The target, an FAD/FMN-containing dehydrogenase from Shewanella, poses a problem in covering a greasy surface that has charge mixed into it. The site is built from helices and a short loop, and its methionines, prolines, aliphatic side chains and phenylalanine offer little hydrogen bonding. For polar partners, a binder must turn to an aspartate, an arginine or the backbone.

Target sequence: MRALIFVLSSMLATSAWANTYQVGDQILDIKLQDQHEAQYQVDSTTTRVLFSSSMDGGTVIQETLEADPELVKDSTLIYVADISGMPSLIARFVALPQFKKFPYRVALDNEGEQTKPLPAQKDQATLIELNNNQITNISYYETADALLAELK

Starting binder, 68 residues: SYAAKLRRYYLAFRAAIIENGPLMLEEIISDYENGLITEQQKNEQIAQLEEDLAEAFVQFDEEFAALA

Modelled complex:
Amino acid sequence: MRALIFVLSSMLATSAWANTYQVGDQILDIKLQDQHEAQYQVDSTTTRVLFSSSMDGGTVIQETLEADPELVKDSTLIYVADISGMPSLIARFVALPQFKKFPYRVALDNEGEQTKPLPAQKDQATLIELNNNQITNISYYETADALLAELK
Amino acid sequence: SYAAKLRRYYLAFRAAIIENGPLMLEEIISDYENGLITEQQKNEQIAQLEEDLAEAFVQFDEEFAALA
Repeated sequence: MRALIFVLSSMLATSAWANTYQVGDQILDIKLQDQHEAQYQVDSTTTRVLFSSSMDGGTVIQETLEADPELVKDSTLIYVADISGMPSLIARFVALPQFKKFPYRVALDNEGEQTKPLPAQKDQATLIELNNNQITNISYYETADALLAELK
Repeated sequence: SYAAKLRRYYLAFRAAIIENGPLMLEEIISDYENGLITEQQKNEQIAQLEEDLAEAFVQFDEEFAALA
């Protein structure tokens, strides 16, 4: 009886798993454009993804990249932003002009479909570590100081 | 405070819309003057920009009100 209950509890947890990547999962390539409409993608050469789906999460990543410009020279580290939750005219007049001022690239998911399975926590940055498209670690950061300490 | 954070975001975003609208207008005019678009395309893009700017303020105020 107790073993059956534990199995059912584990099966309830899989509903969240079915919609979100977890450590050990093989991910699909994420093919996007950056803020200048140039192709920018997560593929088998990518070792780290900095992911945001909120303004506060995006600020954490942006402050991290501003604090250590050497991070943007690593072609295996990619900044990905899901901006599909932003109203389109706000994205056009506020976000996109700001992204174009960055001295680094951000891969933009305007529609949210390709980044939908990426793990996120409310108002935090996600660090996804990869080896040949397999997730080796997932971690979340509320501050640039904490994220920067992990990346150095 | 939470209310102060929301007011700061509201003012910053509204200021960005006000600043970027004229810059986009200048870009459309520059594209026409450089032969990249026709006069009809210029007039259509300016009309669309003006409509989008007016709608952006309405859309922003609605989203901000929903957060408050």

All structures here are computed, and each effect on binding is judged from a prediction model's assessment of the interface, with nothing measured.

The binder presents two helices. The first runs from the target's Met55 and Asp56 past Val94 to Pro97, the second covers the target's Pro87, Leu89 and Ile90, and both reach its Arg92 and Phe93. Every replacement is in the binder, and each variant is built on and compared with the best design so far, called the reference.

## Variant 1: L53Y

Binder Leu53, on the second helix, rests against target Phe93. Putting tyrosine there is expected to enhance affinity, and this variant becomes the reference. Tyr53 meets the same phenylalanine and adds no partner. It may fit that ring better, though the contacts alone do not explain the gain.

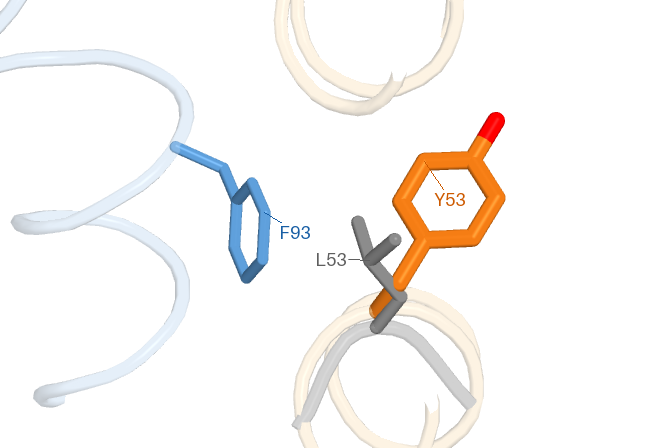
L53Y beside target Phe93, with the old side chain in gray, the new one in orange and the target in blue. These views use one predicted model apiece and draw its polar contacts as dashes; a bond that most other predictions lack is treated as absent in the text.

## Variant 2: N20K and F60M

Binder Asn20 hydrogen-bonds to the backbone of target Phe93 and lies against Pro97, while binder Phe60 contacts target Ile90. With lysine and methionine in their places, the design is much less likely to bind, by the model, and both are dropped. No reliable bound arrangement emerges. Loss of the backbone hydrogen bond is a plausible cause, but the two replacements cannot be separated.

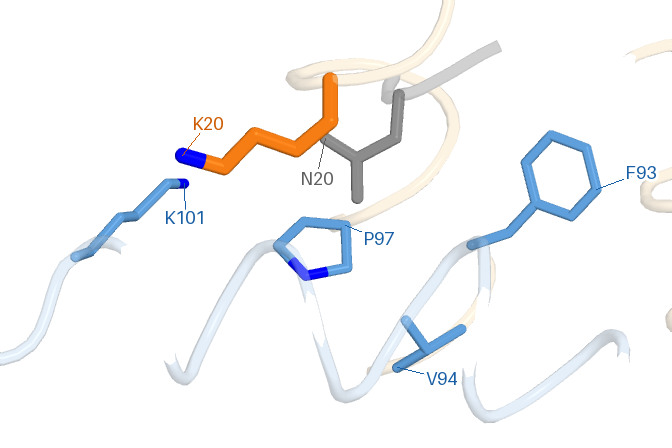
N20K laid onto the earlier design's pose, with target Phe93, Val94, Pro97 and Lys101.

## Variant 3: F60L

Leucine replaces binder Phe60, the ring lying on target Ile90. This is expected to help greatly, and Leu60 joins the reference. Its partner is still Ile90, so the difference is probably one of shape: a compact, branched side chain may nest against isoleucine more easily than a broad, rigid ring.

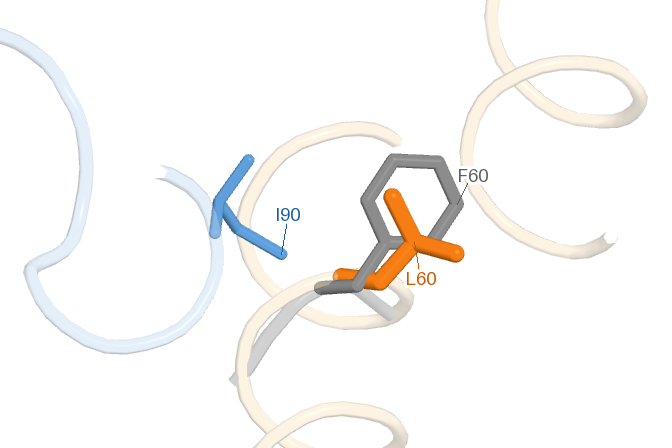
F60L next to target Ile90.

## Variant 4: K5M and E63L

Two charged binder residues become hydrophobic: Lys5, which forms a salt bridge with target Asp56, and Glu63, which touches target Pro87. Predicted affinity is about the same, so the reference stands. Met5 has no stable partner, binder Tyr9 loses its hydrogen bond to Asp56, and Leu63 stays on Pro87. Either the links to Asp56 are worth little or the leucine offsets their loss.

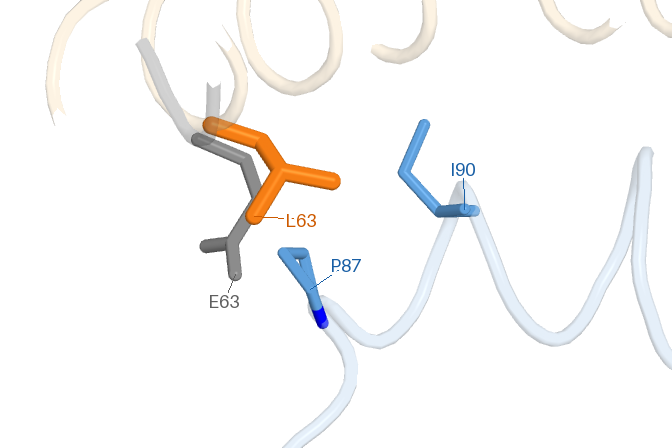
E63L with target Pro87 and Ile90.

## Variant 5: L49V and E63V

Valine replaces both binder Leu49, which contacts target Phe93, and binder Glu63, beside target Pro87. The pair is expected neither to help nor to hurt, and is not kept. Val49 only grazes target Arg92 and Phe93, Val63 retains Pro87, and binder Lys5 loses its packing against target Asp56. Close contact from position 49 appears dispensable in this combination.

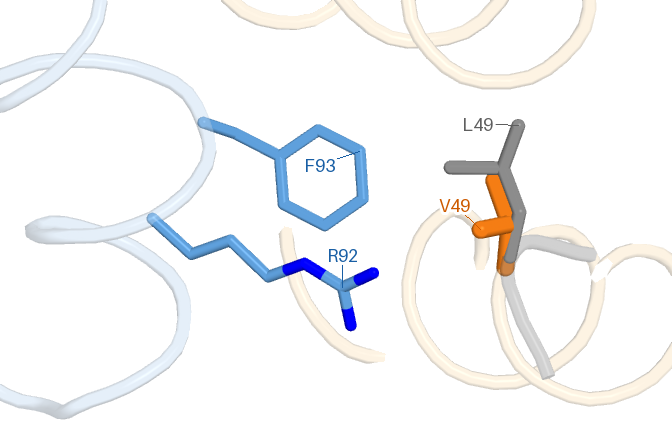
L49V near target Arg92 and Phe93.

## Variant 6: D52M

Binder Asp52 lies against target Leu89 and Phe93 and pairs its charge with Arg92. Methionine here is expected to reduce affinity sharply, so the aspartate stays. Met52 touches only Leu89, while binder Ile17 loses target Phe93 and binder Met24 loses target Arg92. The salt bridge may hold the arginine in a position that supports the surrounding packing.

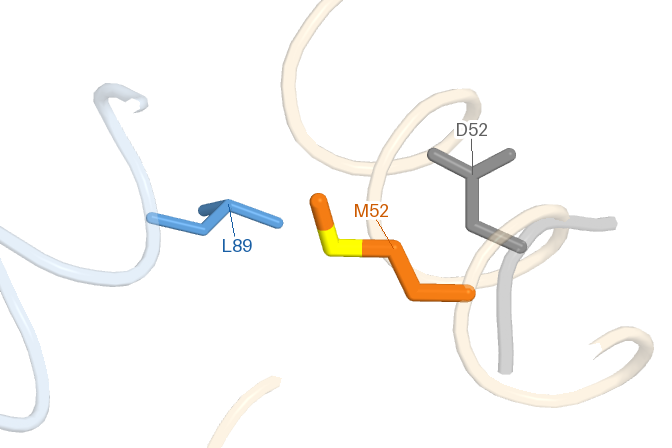
D52M and target Leu89, with the old binder laid onto the new pose.

## Variant 7: Y53W

Binder Tyr53, against target Phe93, is enlarged to tryptophan. By the model, binding is about as likely as before, and tyrosine is retained. Trp53 still meets Phe93, although binder Ile17 no longer does. The larger ring finds no additional partner, which may be why its extra surface brings no benefit.

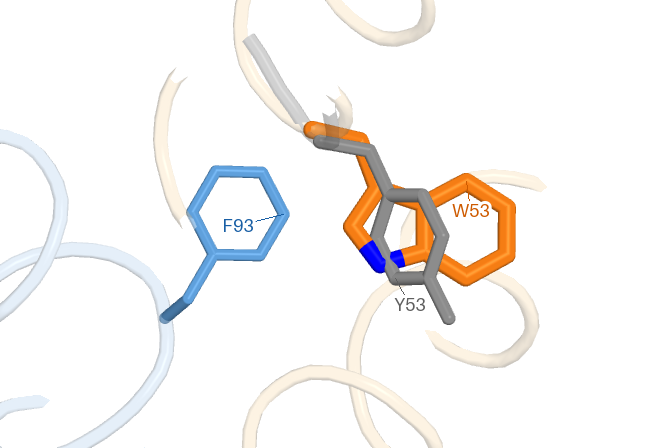
Y53W alongside target Phe93.

## Variant 8: Y9M and E63W

Binder Tyr9 touches target Met55 and hydrogen-bonds to Asp56, and binder Glu63 touches only target Pro87. Changing them to methionine and tryptophan is expected to enhance affinity, and both enter the reference. Met9 keeps Met55 without the hydrogen bond, and binder Lys5 loses its packing against Asp56 while keeping the salt bridge. Trp63 spreads across target Met86, Pro87 and Ile90. Covering this junction of loop and helix is an attractive explanation, but Met9 may also contribute.

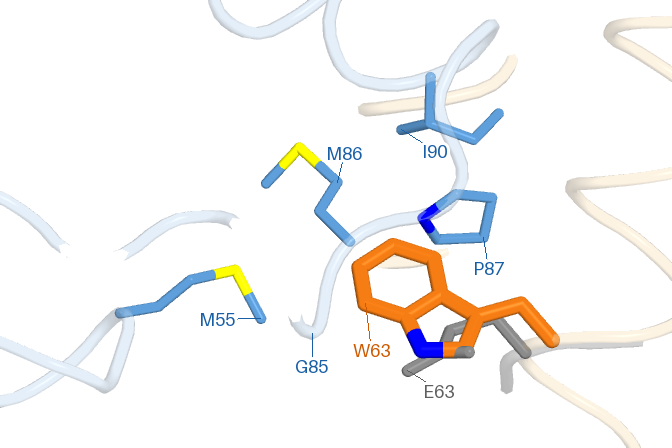
E63W with target Met55, Gly85, Met86, Pro87 and Ile90.

## Variant 9: N20G

Glycine removes the side chain of binder Asn20, which bonds to the backbone of target Phe93 and touches Pro97. The replacement is expected to hurt badly and is discarded. Gly20 makes only a glancing contact with Phe93. The missing hydrogen bond and packing are likely causes, and glycine's flexibility may also weaken the helix.

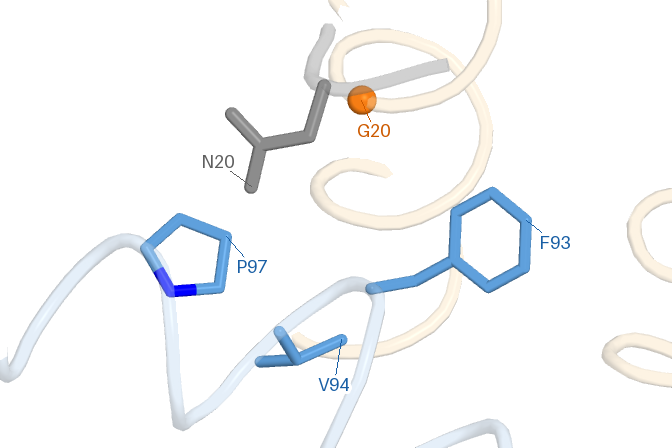
N20G with target Phe93, Val94 and Pro97.

## Variant 10: S30E

Binder Ser30, on the first helix, has no lasting contact with the target. Glutamate there is expected to leave affinity essentially unchanged, and the reference keeps serine. Glu30 finds no partner either, so its charge is presumably too remote to matter.

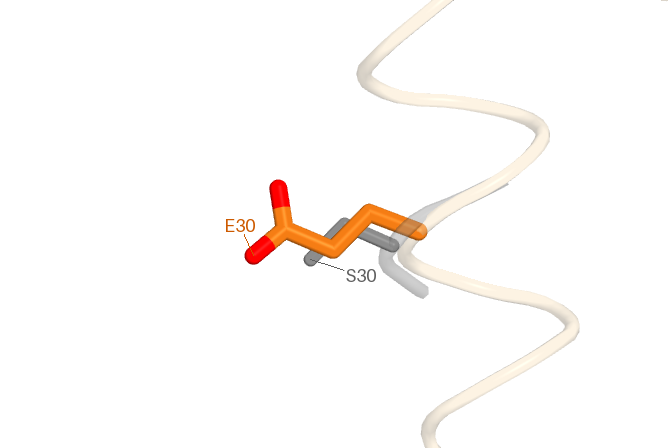
S30E, with no target residue near enough to draw.

## Variant 11: K5R and Y53V

Arginine replaces binder Lys5, the salt-bridge partner of target Asp56, and valine replaces binder Tyr53 on target Phe93. Little change in affinity is expected, and neither is adopted. Arg5 does not settle on the target. Val53 still reaches Phe93, while binder Ile17 loses it. Unless the replacements compensate for each other, this reference needs neither the salt bridge nor an aromatic ring at position 53.

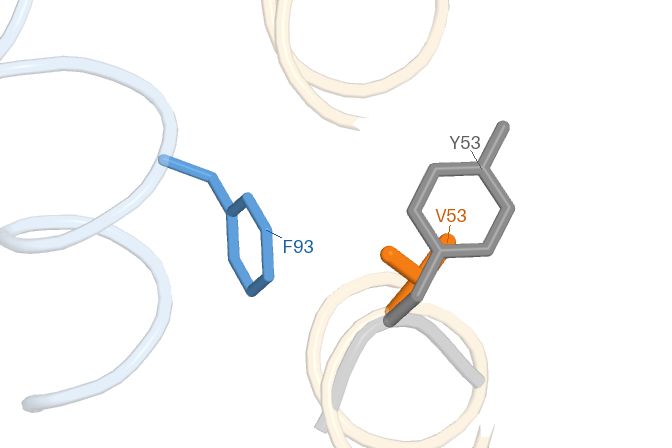
Y53V facing target Phe93.

## Variant 12: A56L

Binder Ala56, whose methyl group meets target Phe93, grows to leucine. The model makes this variant far less likely to bind, so alanine remains. Leu56 touches target Leu89, Ile90 and Phe93, and binder Ile17 loses Phe93. The helix probably sits so close to the target here that added bulk disturbs the fit, even as it reaches more residues.

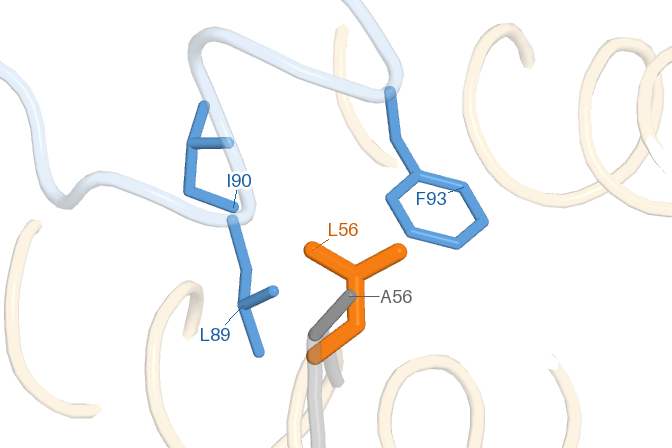
A56L among target Leu89, Ile90 and Phe93.

## Variant 13: A56Y

The same binder alanine, against target Phe93, now becomes tyrosine. A large reduction in affinity is expected, and the reference is unchanged. Tyr56 contacts target Leu89, Ile90, Phe93 and Val94, while binder Ile17 loses Val94. Since aliphatic and aromatic replacements fare alike, size is the likely limit.

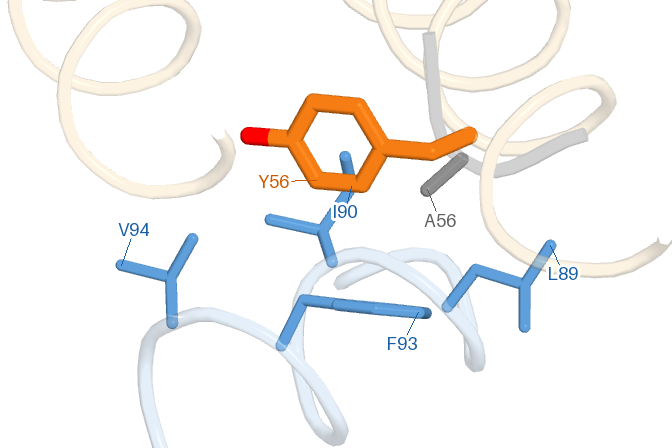
A56Y among target Leu89, Ile90, Phe93 and Val94.

## Variant 14: D52M and W63V

Methionine replaces binder Asp52, which engages target Leu89, Arg92 and Phe93, and valine replaces binder Trp63, which spans target Met86, Pro87 and Ile90. Together they are expected to hurt, and neither is kept. Met52 touches the aspartate's neighbors but cannot form its salt bridge, and Val63 reaches only Pro87. The penalty is milder than for D52M alone on an earlier reference, perhaps because the methionine packs more fully here, so no separate cost can be assigned to losing tryptophan.

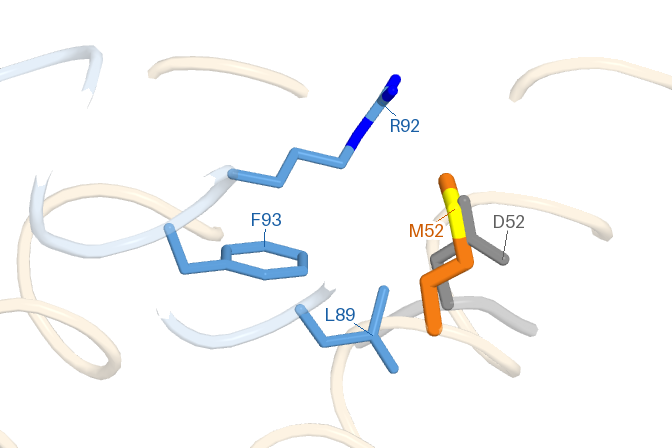
D52M with target Leu89, Arg92 and Phe93.

## Variant 15: R14Q

Glutamine takes the place of binder Arg14, a first-helix residue with no persistent target partner. This variant is about equally likely to bind, by the model, and is not carried forward. Gln14 also stays out of the interface, suggesting that the charge here matters little.

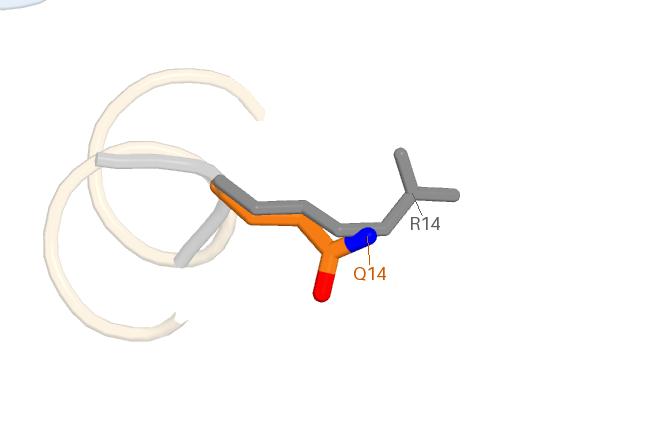
R14Q, with no target residue within drawing range.

## Variant 16: A16Y and I17R

Binder Ala16 and Ile17 both contact target Val94, and Ile17 also meets target Phe93. Substituting tyrosine and arginine is expected to reduce affinity severely, so both are set aside. Tyr16 lies on target Phe93 and Pro97, while Arg17 has no stable contact. Along the helix, binder Phe13 exchanges target Met55 and Ile90 for Phe93, binder Lys5 and Met9 pick up target Met55 and Val94 respectively, and binder Asn20 loses its backbone hydrogen bond. Bulk at 16, charge at 17 or both could drive this rearrangement.

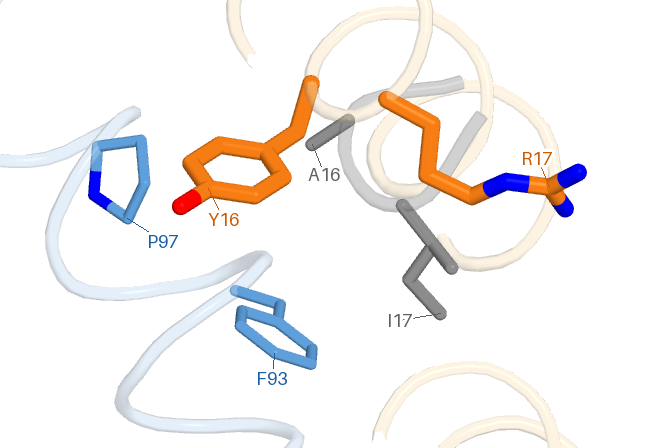
A16Y and I17R with target Phe93 and Pro97, the old binder laid onto the new pose.

## Variant 17: Q59F

In the reference, binder Gln59 rests on target Pro87 and Leu89 and hydrogen-bonds to the Leu89 backbone. Phenylalanine is expected to hurt a great deal, and glutamine stays. Phe59 contacts target Pro87 and Ile90, and binder Glu55 loses its hold on Leu89. The ring suits the greasy surroundings but cannot satisfy a backbone polar group, which probably accounts for the loss.

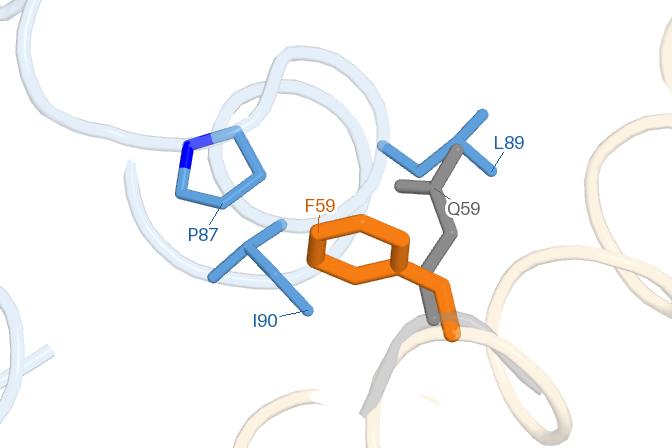
Q59F with target Pro87, Leu89 and Ile90, the old binder superimposed on the new pose.

## Variant 18: I17K

Lysine replaces binder Ile17, which sits against target Phe93 and Val94. Binding becomes much less likely, by the model, and isoleucine is retained. Lys17 finds no lasting partner and the binder shifts. Its Phe13 leaves target Met55, its Ala16 leaves target Val94, its Lys5 trades target Asp56 for a hydrogen bond to Thr59, and its Tyr2 lands on target Met55 and Asp56. The cost of burying a charge against hydrophobic side chains is the likely cause, consistent with the variant carrying Arg17.

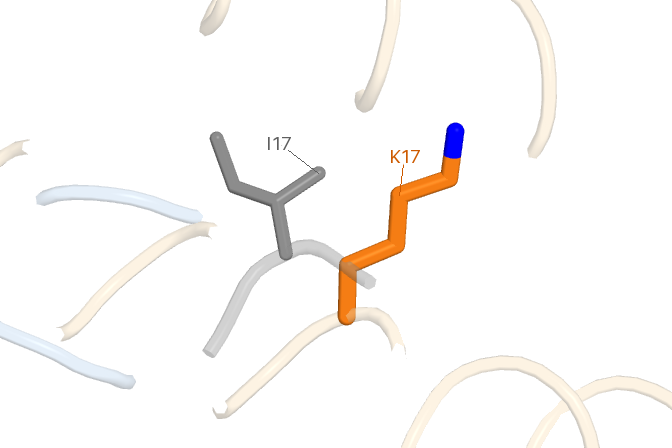
I17K with the old binder laid onto the new pose and no target residue close enough to draw.

## What the predictions favor

The best design is variant 8, which carries Y9M, L53Y, F60L and E63W. It is far more likely to bind than the start, by the model, and its interface is predicted with confidence.

Final sequence: SYAAKLRRMYLAFRAAIIENGPLMLEEIISDYENGLITEQQKNEQIAQLEEDYAEAFVQLDEWFAALA

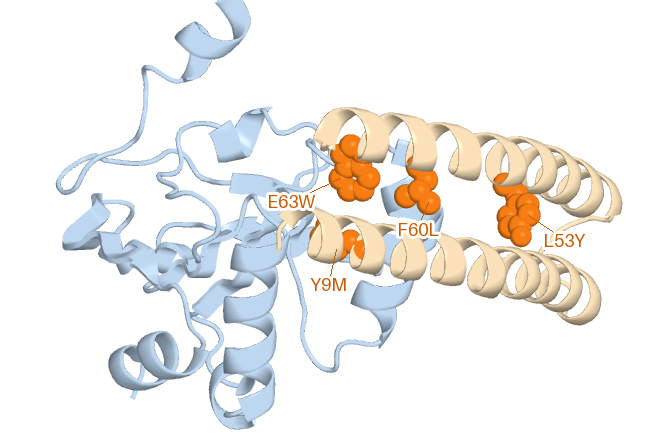
The whole final complex, with the target in pale blue, the binder in pale orange and side chains that differ from the start as orange spheres.

The predictions favor a closely fitted hydrophobic surface around target Phe93 and Val94. On the binder, that means a nonpolar residue such as isoleucine at 17 and a small one, alanine, at 56, with Phe13, Ala16 and Met24 completing the modelled packing. Tyrosine is preferred to leucine at 53, although tryptophan does about as well, as does valine alongside K5R. Toward the target's loop, binder position 60 strongly favors leucine over phenylalanine against target Ile90, and the broad ring of binder Trp63 is favored in combination with Met9.

Within that surface, the predictions favor keeping the binder's polar anchors: Asn20 and Gln59 for the target's backbone at Phe93 and Leu89, and Asp52 for the target's Arg92. The links to target Asp56 seem more negotiable, and binder positions 14 and 30 tolerate the changes tried. What to avoid is bulk at 56, positive charge at 17, and giving up a well-paired polar group, even for more hydrophobic surface.